A phenylalanine on a helix of the target, a bacterial ATPase, offers its ring to a binder amid nonpolar side chains and a scattering of aspartates.

Target sequence: MKAEVSVVGKEIIGIKTFDAPRELVWDAWTDPKHVAIWWGPNGFTNTIHEMSVKPGGIWRFIMHGPDGVDYPNRIEFIEVVKPEKLVYDHGDDSNPKQFHVTVLFEEEGSKTKLTMRSRFPSEEDVKNVADFALDGLRETLGRLENFLGKK

Starting minibinder, 94 residues: KKKLYMSKFELVMMLWKLILAVKKFMETGDKKGAIKEVKKLLKMVKKLDDELAKEVEKMMKEMKKISSSDPNLKEKLEKIIKRIEKLIEKVKEQ

Predicted complex (target, then binder):
Amino acid sequence: MKAEVSVVGKEIIGIKTFDAPRELVWDAWTDPKHVAIWWGPNGFTNTIHEMSVKPGGIWRFIMHGPDGVDYPNRIEFIEVVKPEKLVYDHGDDSNPKQFHVTVLFEEEGSKTKLTMRSRFPSEEDVKNVADFALDGLRETLGRLENFLGKK
Amino acid sequence: KKKLYMSKFELVMMLWKLILAVKKFMETGDKKGAIKEVKKLLKMVKKLDDELAKEVEKMMKEMKKISSSDPNLKEKLEKIIKRIEKLIEKVKEQ
């Protein structure tokens, strides 16, 4: 089923059910060898410099755009409750708390319902990025589905 | 078909990140952070769009003239933010 993406206030919300148990979806999100493969909108690739999935741990990586433009990224994990919840601040080294993300992994029989909530500083900030961020989120979750299908 | 088309997503995101850096400058006085971000944007835009590069360079020069202790700091930087918002709309319309 296609991802449901929307704007609610100052949040961008994505919901998708994956045909995989939570443990596999969690592993795809938290193992650097796996997340490097699927992360980002279509055409992006990743170089991961560090990734420590624990409260206070840092995930530092570069997203390489399809035209060769590099985007340094820094995620600081706040909550890590395996295999059901991740909470983190996302930004870069210059502005480390650009938006706040909560990812929930819920069991639905043998499947996983994933909810990703990205909270921006203001509704105006969401408005500035929404057209592209909604499409990017939909593509990113589709890439995760493809990754899980290949196993 | 153009190499520059995929840059709409990347340009909007970089312009938005510049808004955040200018807001931080306005709120905390961190001028160096804002100048660093506009320099990053200028380097990328120079490869992609000469007219946009001219606008970003002009904005950077204006930002460099604004003192962190300027009594009209908030008003001046709010004008800069509005100019960045207009650039985002231009990119979206292409």
């Amino acid at each position: 089923m296609k991802a449901e993406v929307s704007v609610v206030g100052k949040e961008i919300i994505g919901i998708k059910t994956f045909d995989a148990p939570r443990e596999l979806v969690w592993d795809a999100w938290t193992d650097p060898k796996h997340v490097a493969i699927w992360w980002g909108p279509n055409g992006f690739t990743n170089t991961i410099h560090e990734m420590s999935v624990k409260p206070g741990g840092i995930w530092r990586f570069i997203m390489h755009g399809p035209d060769g433009v590099d985007y340094p990224n820094r995620i600081e994990f706040i909550e890590v409750v395996k295999p059901e919840k991740l909470v983190y601040d996302h930004g870069d080294d210059s502005n480390p708390k650009q938006f706040h993300v909560t990812v929930l992994f819920e069991e639905e029989g043998s499947k996983t319902k994933l909810t990703m909530r990205s909270r921006f500083p203001s509704e105006e900030d969401v408005k500035n990025v929404a057209d592209f961020a909604l499409d990017g989120l939909r593509e990113t979750l589709g890439r995760l589905e493809n990754f899980l299908g290949k196993k | 078909k153009k190499k520059l088309y995929m840059s709409k997503f990347e340009l909007v995101m970089m312009l938005w990140k510049l808004i955040l850096a200018v807001k931080k400058f306005m709120e905390t006085g961190d001028k160096k952070g804002a100048i660093k971000e506009v320099k990053k944007l200028l380097k990328m835009v120079k490869k992609l769009d000469d007219e946009l590069a001219k606008e970003v360079e002009k904005m950077m020069k204006e930002m460099k003239k604004i003192s962190s202790s300027d009594p009209n700091l908030k008003e001046k930087l709010e004008k800069i933010i509005k100019r960045i918002e207009k650039l985002i709309e231009k990119v979206k319309e292409q």

All structures and binding outcomes here are computed predictions, not measurements. The binder's helix 1 meets that ring, target F132, with K8, F9 and V12, while helices 2 and 4 add flanking contacts. Below, residues belong to the binder unless marked as the target's, and the parent sequence is the best design so far.

Trial 1 makes E10D+K36Q+E85K. E10 rests on target V69 and Y71, with a backbone hydrogen bond to the latter; K36 grazes target S94, and E85 lies near the like charge of target E124. The variant is predicted to bind far less strongly. No reliable binding mode emerges. Aspartate may be too short for position 10, but its effect is not isolated.

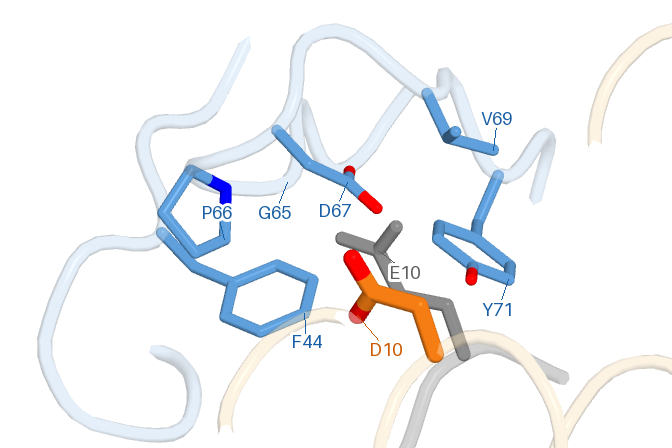
E10D near target V69 and Y71, with the old side chain gray, the new one orange and target residues blue. The close-ups each come from a single predicted structure, whose polar contacts are dashed; the text goes by what most predictions agree on, which may be fewer bonds.

Trial 2 makes Y5R+M6K+K17L in helix 1. Y5 has no steady partner, M6 touches target P66, and K17 forms a salt bridge with target D92. The modelled hold on the target is far firmer, and the variant becomes the parent sequence. R5 lies against target F132 and pairs with target D135, K6 touches target N42 and pairs with target E139, and L17 brushes target Q98. The new salt bridges to this acidic edge plausibly outweigh the one surrendered.

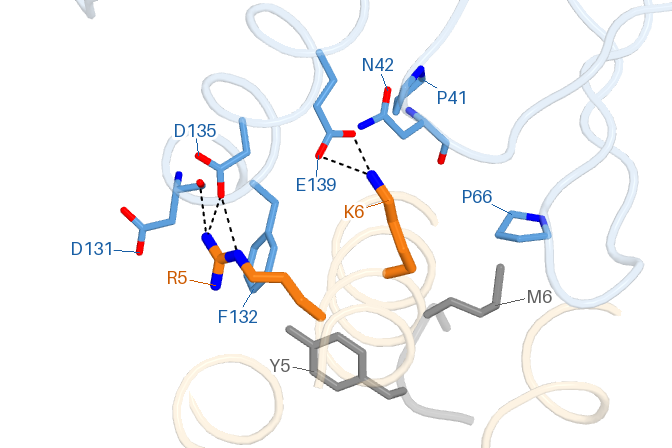
Y5R and M6K with target N42, F132, D135 and E139.

Trial 3, R5K+K40E+M44L, alters that arginine and two helix 2 residues: K40, grazing target S94, and M44, lying on target V69 and Y71. Predicted affinity sinks far below that of the parent sequence. The binder cannot be placed with confidence, though repulsion between E40 and the acidic target surface is one possible cause.

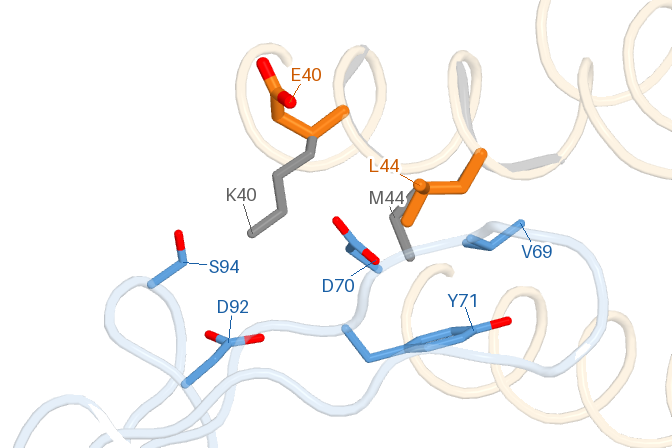
M44L and K40E, laid onto the parent's pose, near target V69, Y71, D92 and S94.

Trial 4 makes K23R+K24N in helix 1. K23 pairs with target D125, and K24 hydrogen-bonds to the backbone of target S94. The variant is expected to bind more strongly, and both mutations are carried forward. R23 keeps the salt bridge, N24 has no steady contact, and K6 leaves target N42. Arginine's broad charged group may suit the carboxylate better, but the contacts do not explain the gain.

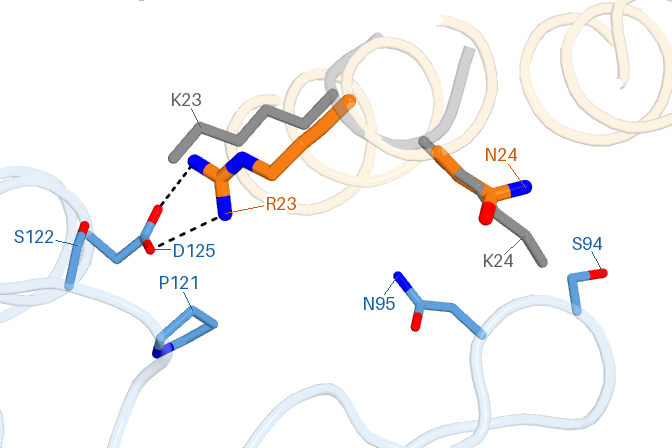
K23R and K24N beside target S94, N95 and D125.

Trial 5 makes S7M+I88F. S7 hydrogen-bonds to target D67, while I88, in helix 4, leans on target N128. Judged against the parent sequence, the computed hold is much looser. No dependable complex is found. Methionine cannot reproduce serine's hydroxyl bond, but this pair alone cannot show which mutation is costly.

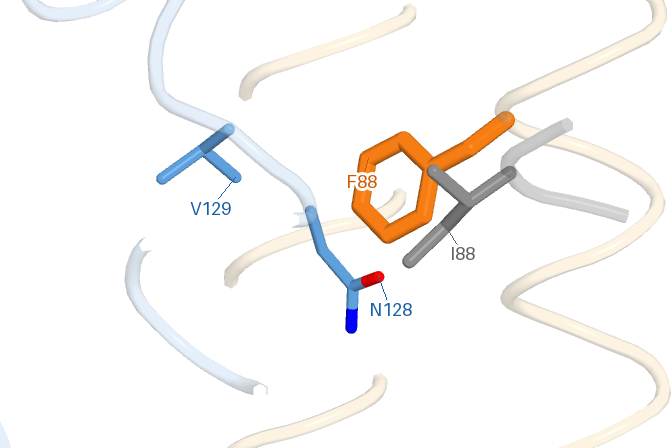
I88F beside target N128 and V129.

Trial 6 makes F9V+M13K. F9 nestles among target P41, F44 and F132, and M13 covers target V129. Predicted affinity falls steeply, and the binder finds no convincing placement. Shrinking a ring while putting a charge against valine probably spoils the nonpolar centre of the interface.

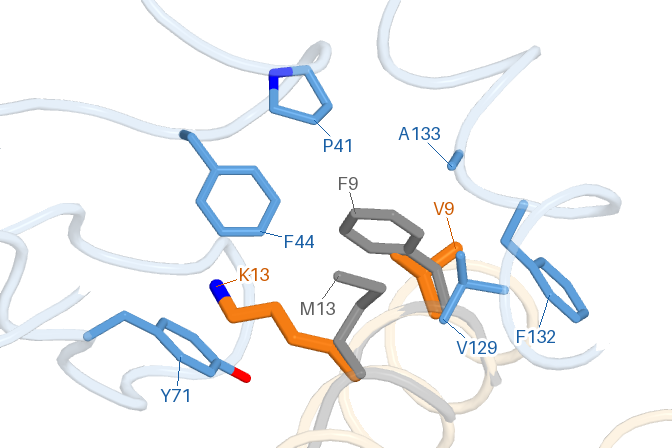
F9V and M13K, overlaid on the parent's pose, with target P41, F44, V129 and F132.

Trial 7, F9I+W16T, replaces the same phenylalanine along with W16, which touches target Q98, F120, D125 and V129 and hydrogen-bonds to the aspartate. The variant is predicted to bind less strongly. I9 retains only target F132, T16 retains only target V129, and R5 slips off the target's ring. L20 gains contact with target P121 and D125, apparently too little to repay the lost aromatic surface.

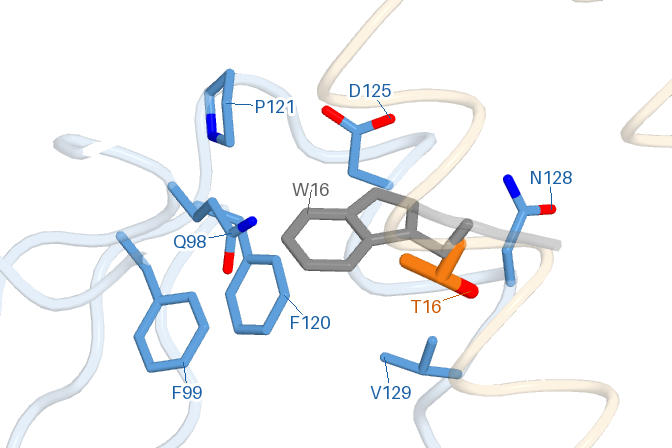
W16T among target Q98, F120, D125 and V129.

Trial 8 makes V12E+E37D+K92R. V12 sits against target V129 and F132. E37 hydrogen-bonds to target S94, while K92 bonds to the backbone of target K127 and N128 and pairs with target D131. The modelled hold is far looser, with no trustworthy arrangement to inspect. A likely culprit is E12, whose carboxylate would have to shed water against nonpolar groups.

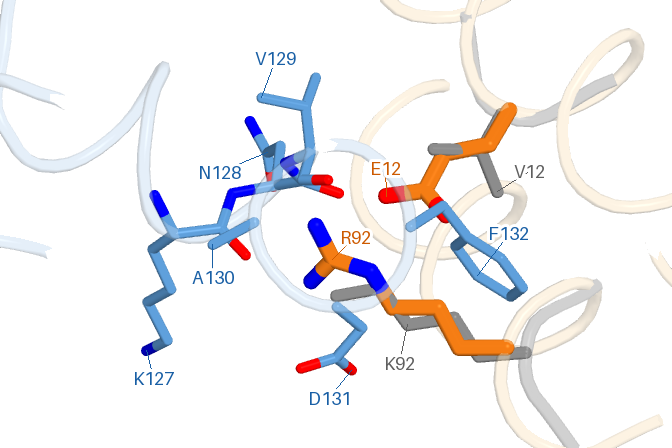
K92R and V12E, set on the parent's pose, with target N128, V129, D131 and F132.

Trial 9 makes R5K+F9L+L48A. R5 engages target D131, F132 and D135, F9 occupies its nonpolar cluster, and L48, in helix 2, meets target D67 and V69. Computed affinity drops far below that of the parent sequence. The binding geometry is unresolved, but each replacement is smaller, so packing may suffer in several places at once.

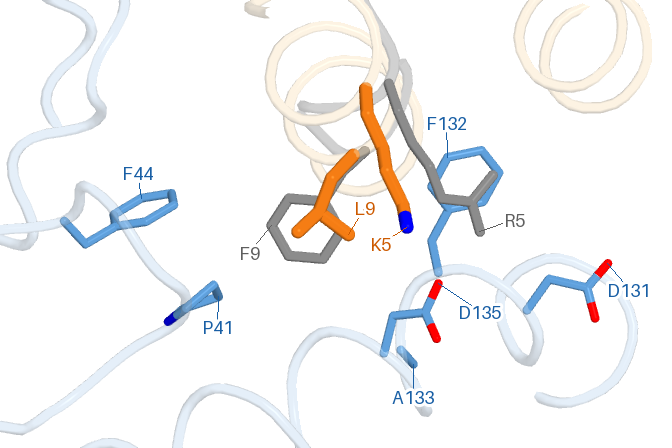
F9L and R5K with target P41, F44, F132 and D135.

Trial 10 makes F9T+L20I+E37D, changing the ring beside target F44, the leucine on target Q98 and the glutamate bonded to target S94. The variant is expected to bind much less strongly. It adopts no clear position on the target. Small, polar threonine seems a poor substitute for phenylalanine, although the other mutations may contribute.

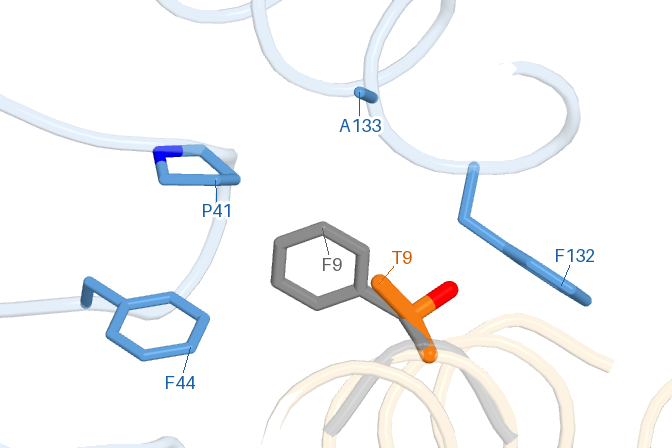
F9T, superimposed on the parent's pose, with target P41, F44 and F132.

Trial 11 makes S7E+E10A+M14L. S7 bonds to target D67; E10 touches target F44 and hydrogen-bonds to target Y71, but lies near the negative charge of target D67; M14 covers target V69 and Y71. The predicted hold is about as firm as before, and the parent sequence stays. E7 and A10 only skim the target, L14 keeps target Y71, and K6 loses its salt bridge. These polar contacts may be dispensable, or relief of repulsion at position 10 may offset their loss.

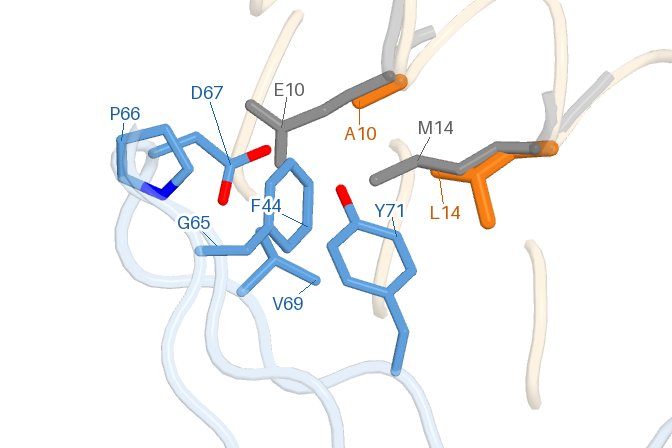
E10A and M14L near target F44, D67, V69 and Y71.

Trial 12 makes S7G+R23K+L73F. S7 and R23 engage target D67 and D125 respectively, while L73, in helix 4, has no steady target contact. Predicted affinity sinks sharply. K23 keeps the salt bridge, G7 and F73 make no lasting contact, and the hydrogen bonds from R5 to target D131 and from E10 to target Y71 disappear. Glycine may loosen helix 1, or F73 may disturb the binder's own packing.

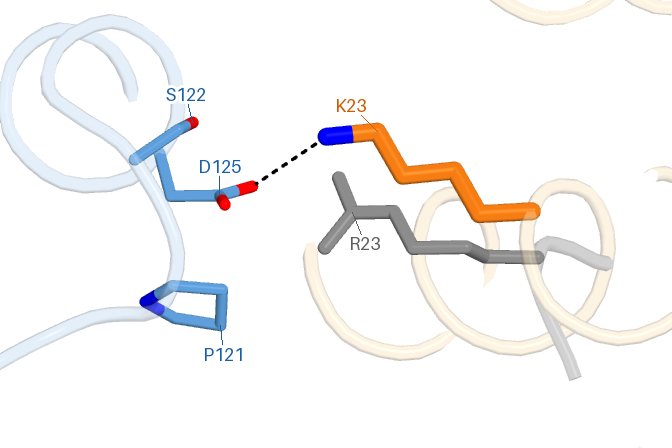
R23K beside target P121, S122 and D125.

Trial 13 makes K40N+L48Y in helix 2. K40 lightly touches target D92 and S94, and L48 rests on target D67 and V69. The variant is predicted to bind far less strongly. N40 loses touch with the target, while Y48 keeps leucine's partners. R5 loses its backbone bond to target D131 and K6 leaves target P66, suggesting that added bulk or lost charge shifts the binder's seating.

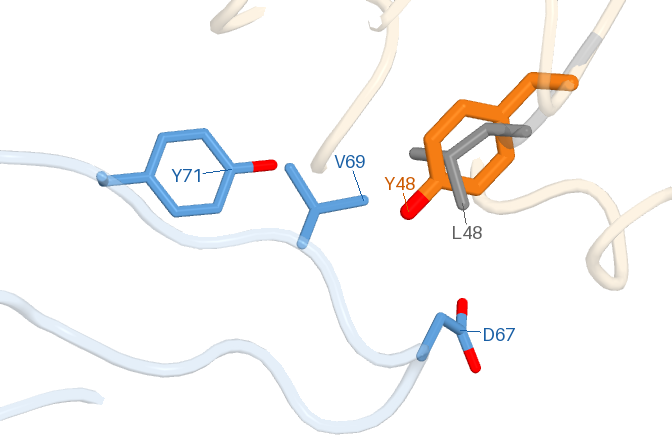
L48Y against target D67, V69 and Y71.

Trial 14 makes K8E+E10M+M14P. K8 lies along target F132, and E10 and M14 both meet target Y71. Against the parent sequence, the modelled hold is looser. E8 loses contact, M10 reaches target P66 and makes a backbone bond to target Y71, and P14 scarcely meets that tyrosine. R5 also lets go of target D131, F132 and D135. Proline may distort helix 1, and the acidic surface may repel E8.

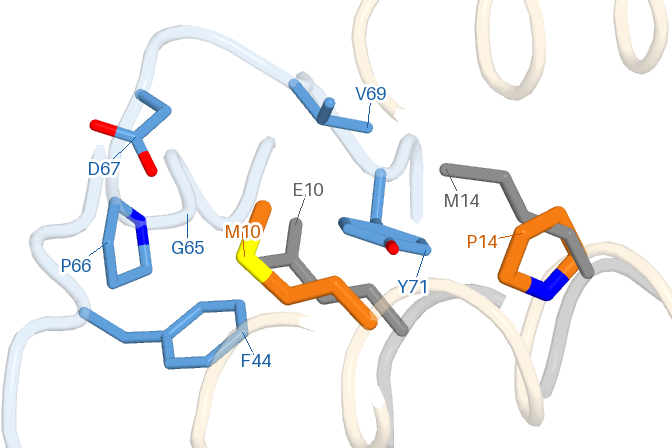
E10M and M14P near target P66, V69 and Y71.

Trial 15 makes F9L+L17I+E37K. F9 contacts target P41, F44 and F132, L17 touches target Q98, and E37 bonds to target S94 near the like charge of target D92. Expected affinity falls far below that of the parent sequence, and no credible complex results. Any benefit of reversing the charge is evidently outweighed, plausibly by loss of the ring at position 9.

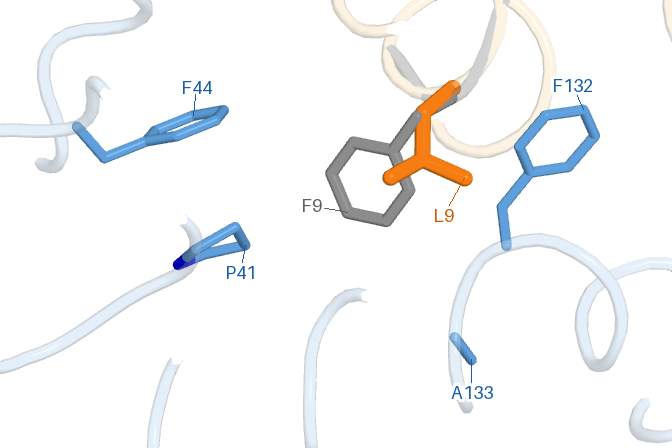
F9L among target P41, F44 and F132.

Trial 16 makes W16L+I88F+Q94N. W16 spans target Q98, F120, D125 and V129, I88 touches target N128, and the terminal Q94 has no steady partner. The variant is predicted to bind more strongly and becomes the parent sequence. L16 gives up tryptophan's hydrogen bond but still meets target F120, D125 and V129, while F88 reaches both target N128 and V129. L20 and N24 gain contact with target N95, and L20 with target P121, although R5, S7 and E37 each lose a hydrogen bond. A smaller residue at 16 and a larger one at 88 may fit together around target V129, but neither can be credited alone.

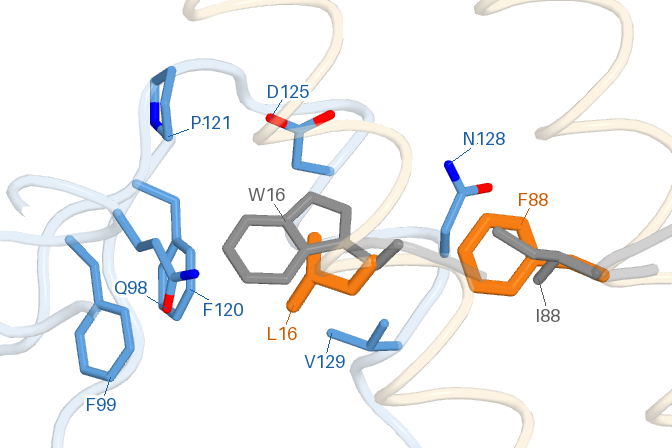
W16L and I88F with target F120, D125, N128 and V129.

The best design overall carries Y5R+M6K+W16L+K17L+K23R+K24N+I88F+Q94N. Its interface is modelled with confidence, and its predicted binding is far stronger than that of the starting design.

Final sequence: KKKLRKSKFELVMMLLLLILAVRNFMETGDKKGAIKEVKKLLKMVKKLDDELAKEVEKMMKEMKKISSSDPNLKEKLEKIIKRIEKLFEKVKEN

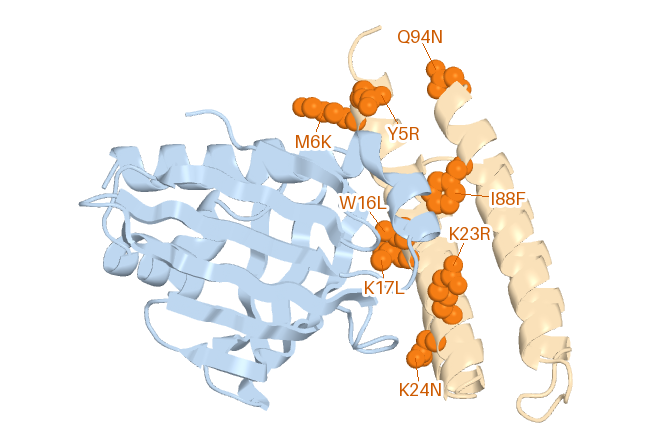
The final complex, with the target pale blue, the binder pale orange and side chains that differ from the start as orange spheres.

The predictions favor a nonpolar face on helix 1, with F9 against target P41, F44 and F132, and V12 and M13 over target V129. Every variant lacking F9 fares worse, though each carries other mutations too. Position 16 suits a hydrophobic side chain large enough to reach target F120, with leucine doing best in the company of F88. On helix 2, M44 and L48 supply nonpolar cover for target V69.

Around this core, the predictions favor long, positive side chains facing the target's acids, notably R5 at target D135 and R23 at target D125. Some polar contacts can be spared, including the salt bridge from position 17 and the hydrogen bonds from positions 7 and 16. The changes to avoid, each inferred from combined mutations, are smaller residues at 9, charges at 12 or 13, lysine in place of R5, alanine or tyrosine at 48, loss of the positive charge at 40, and glycine or proline within helix 1.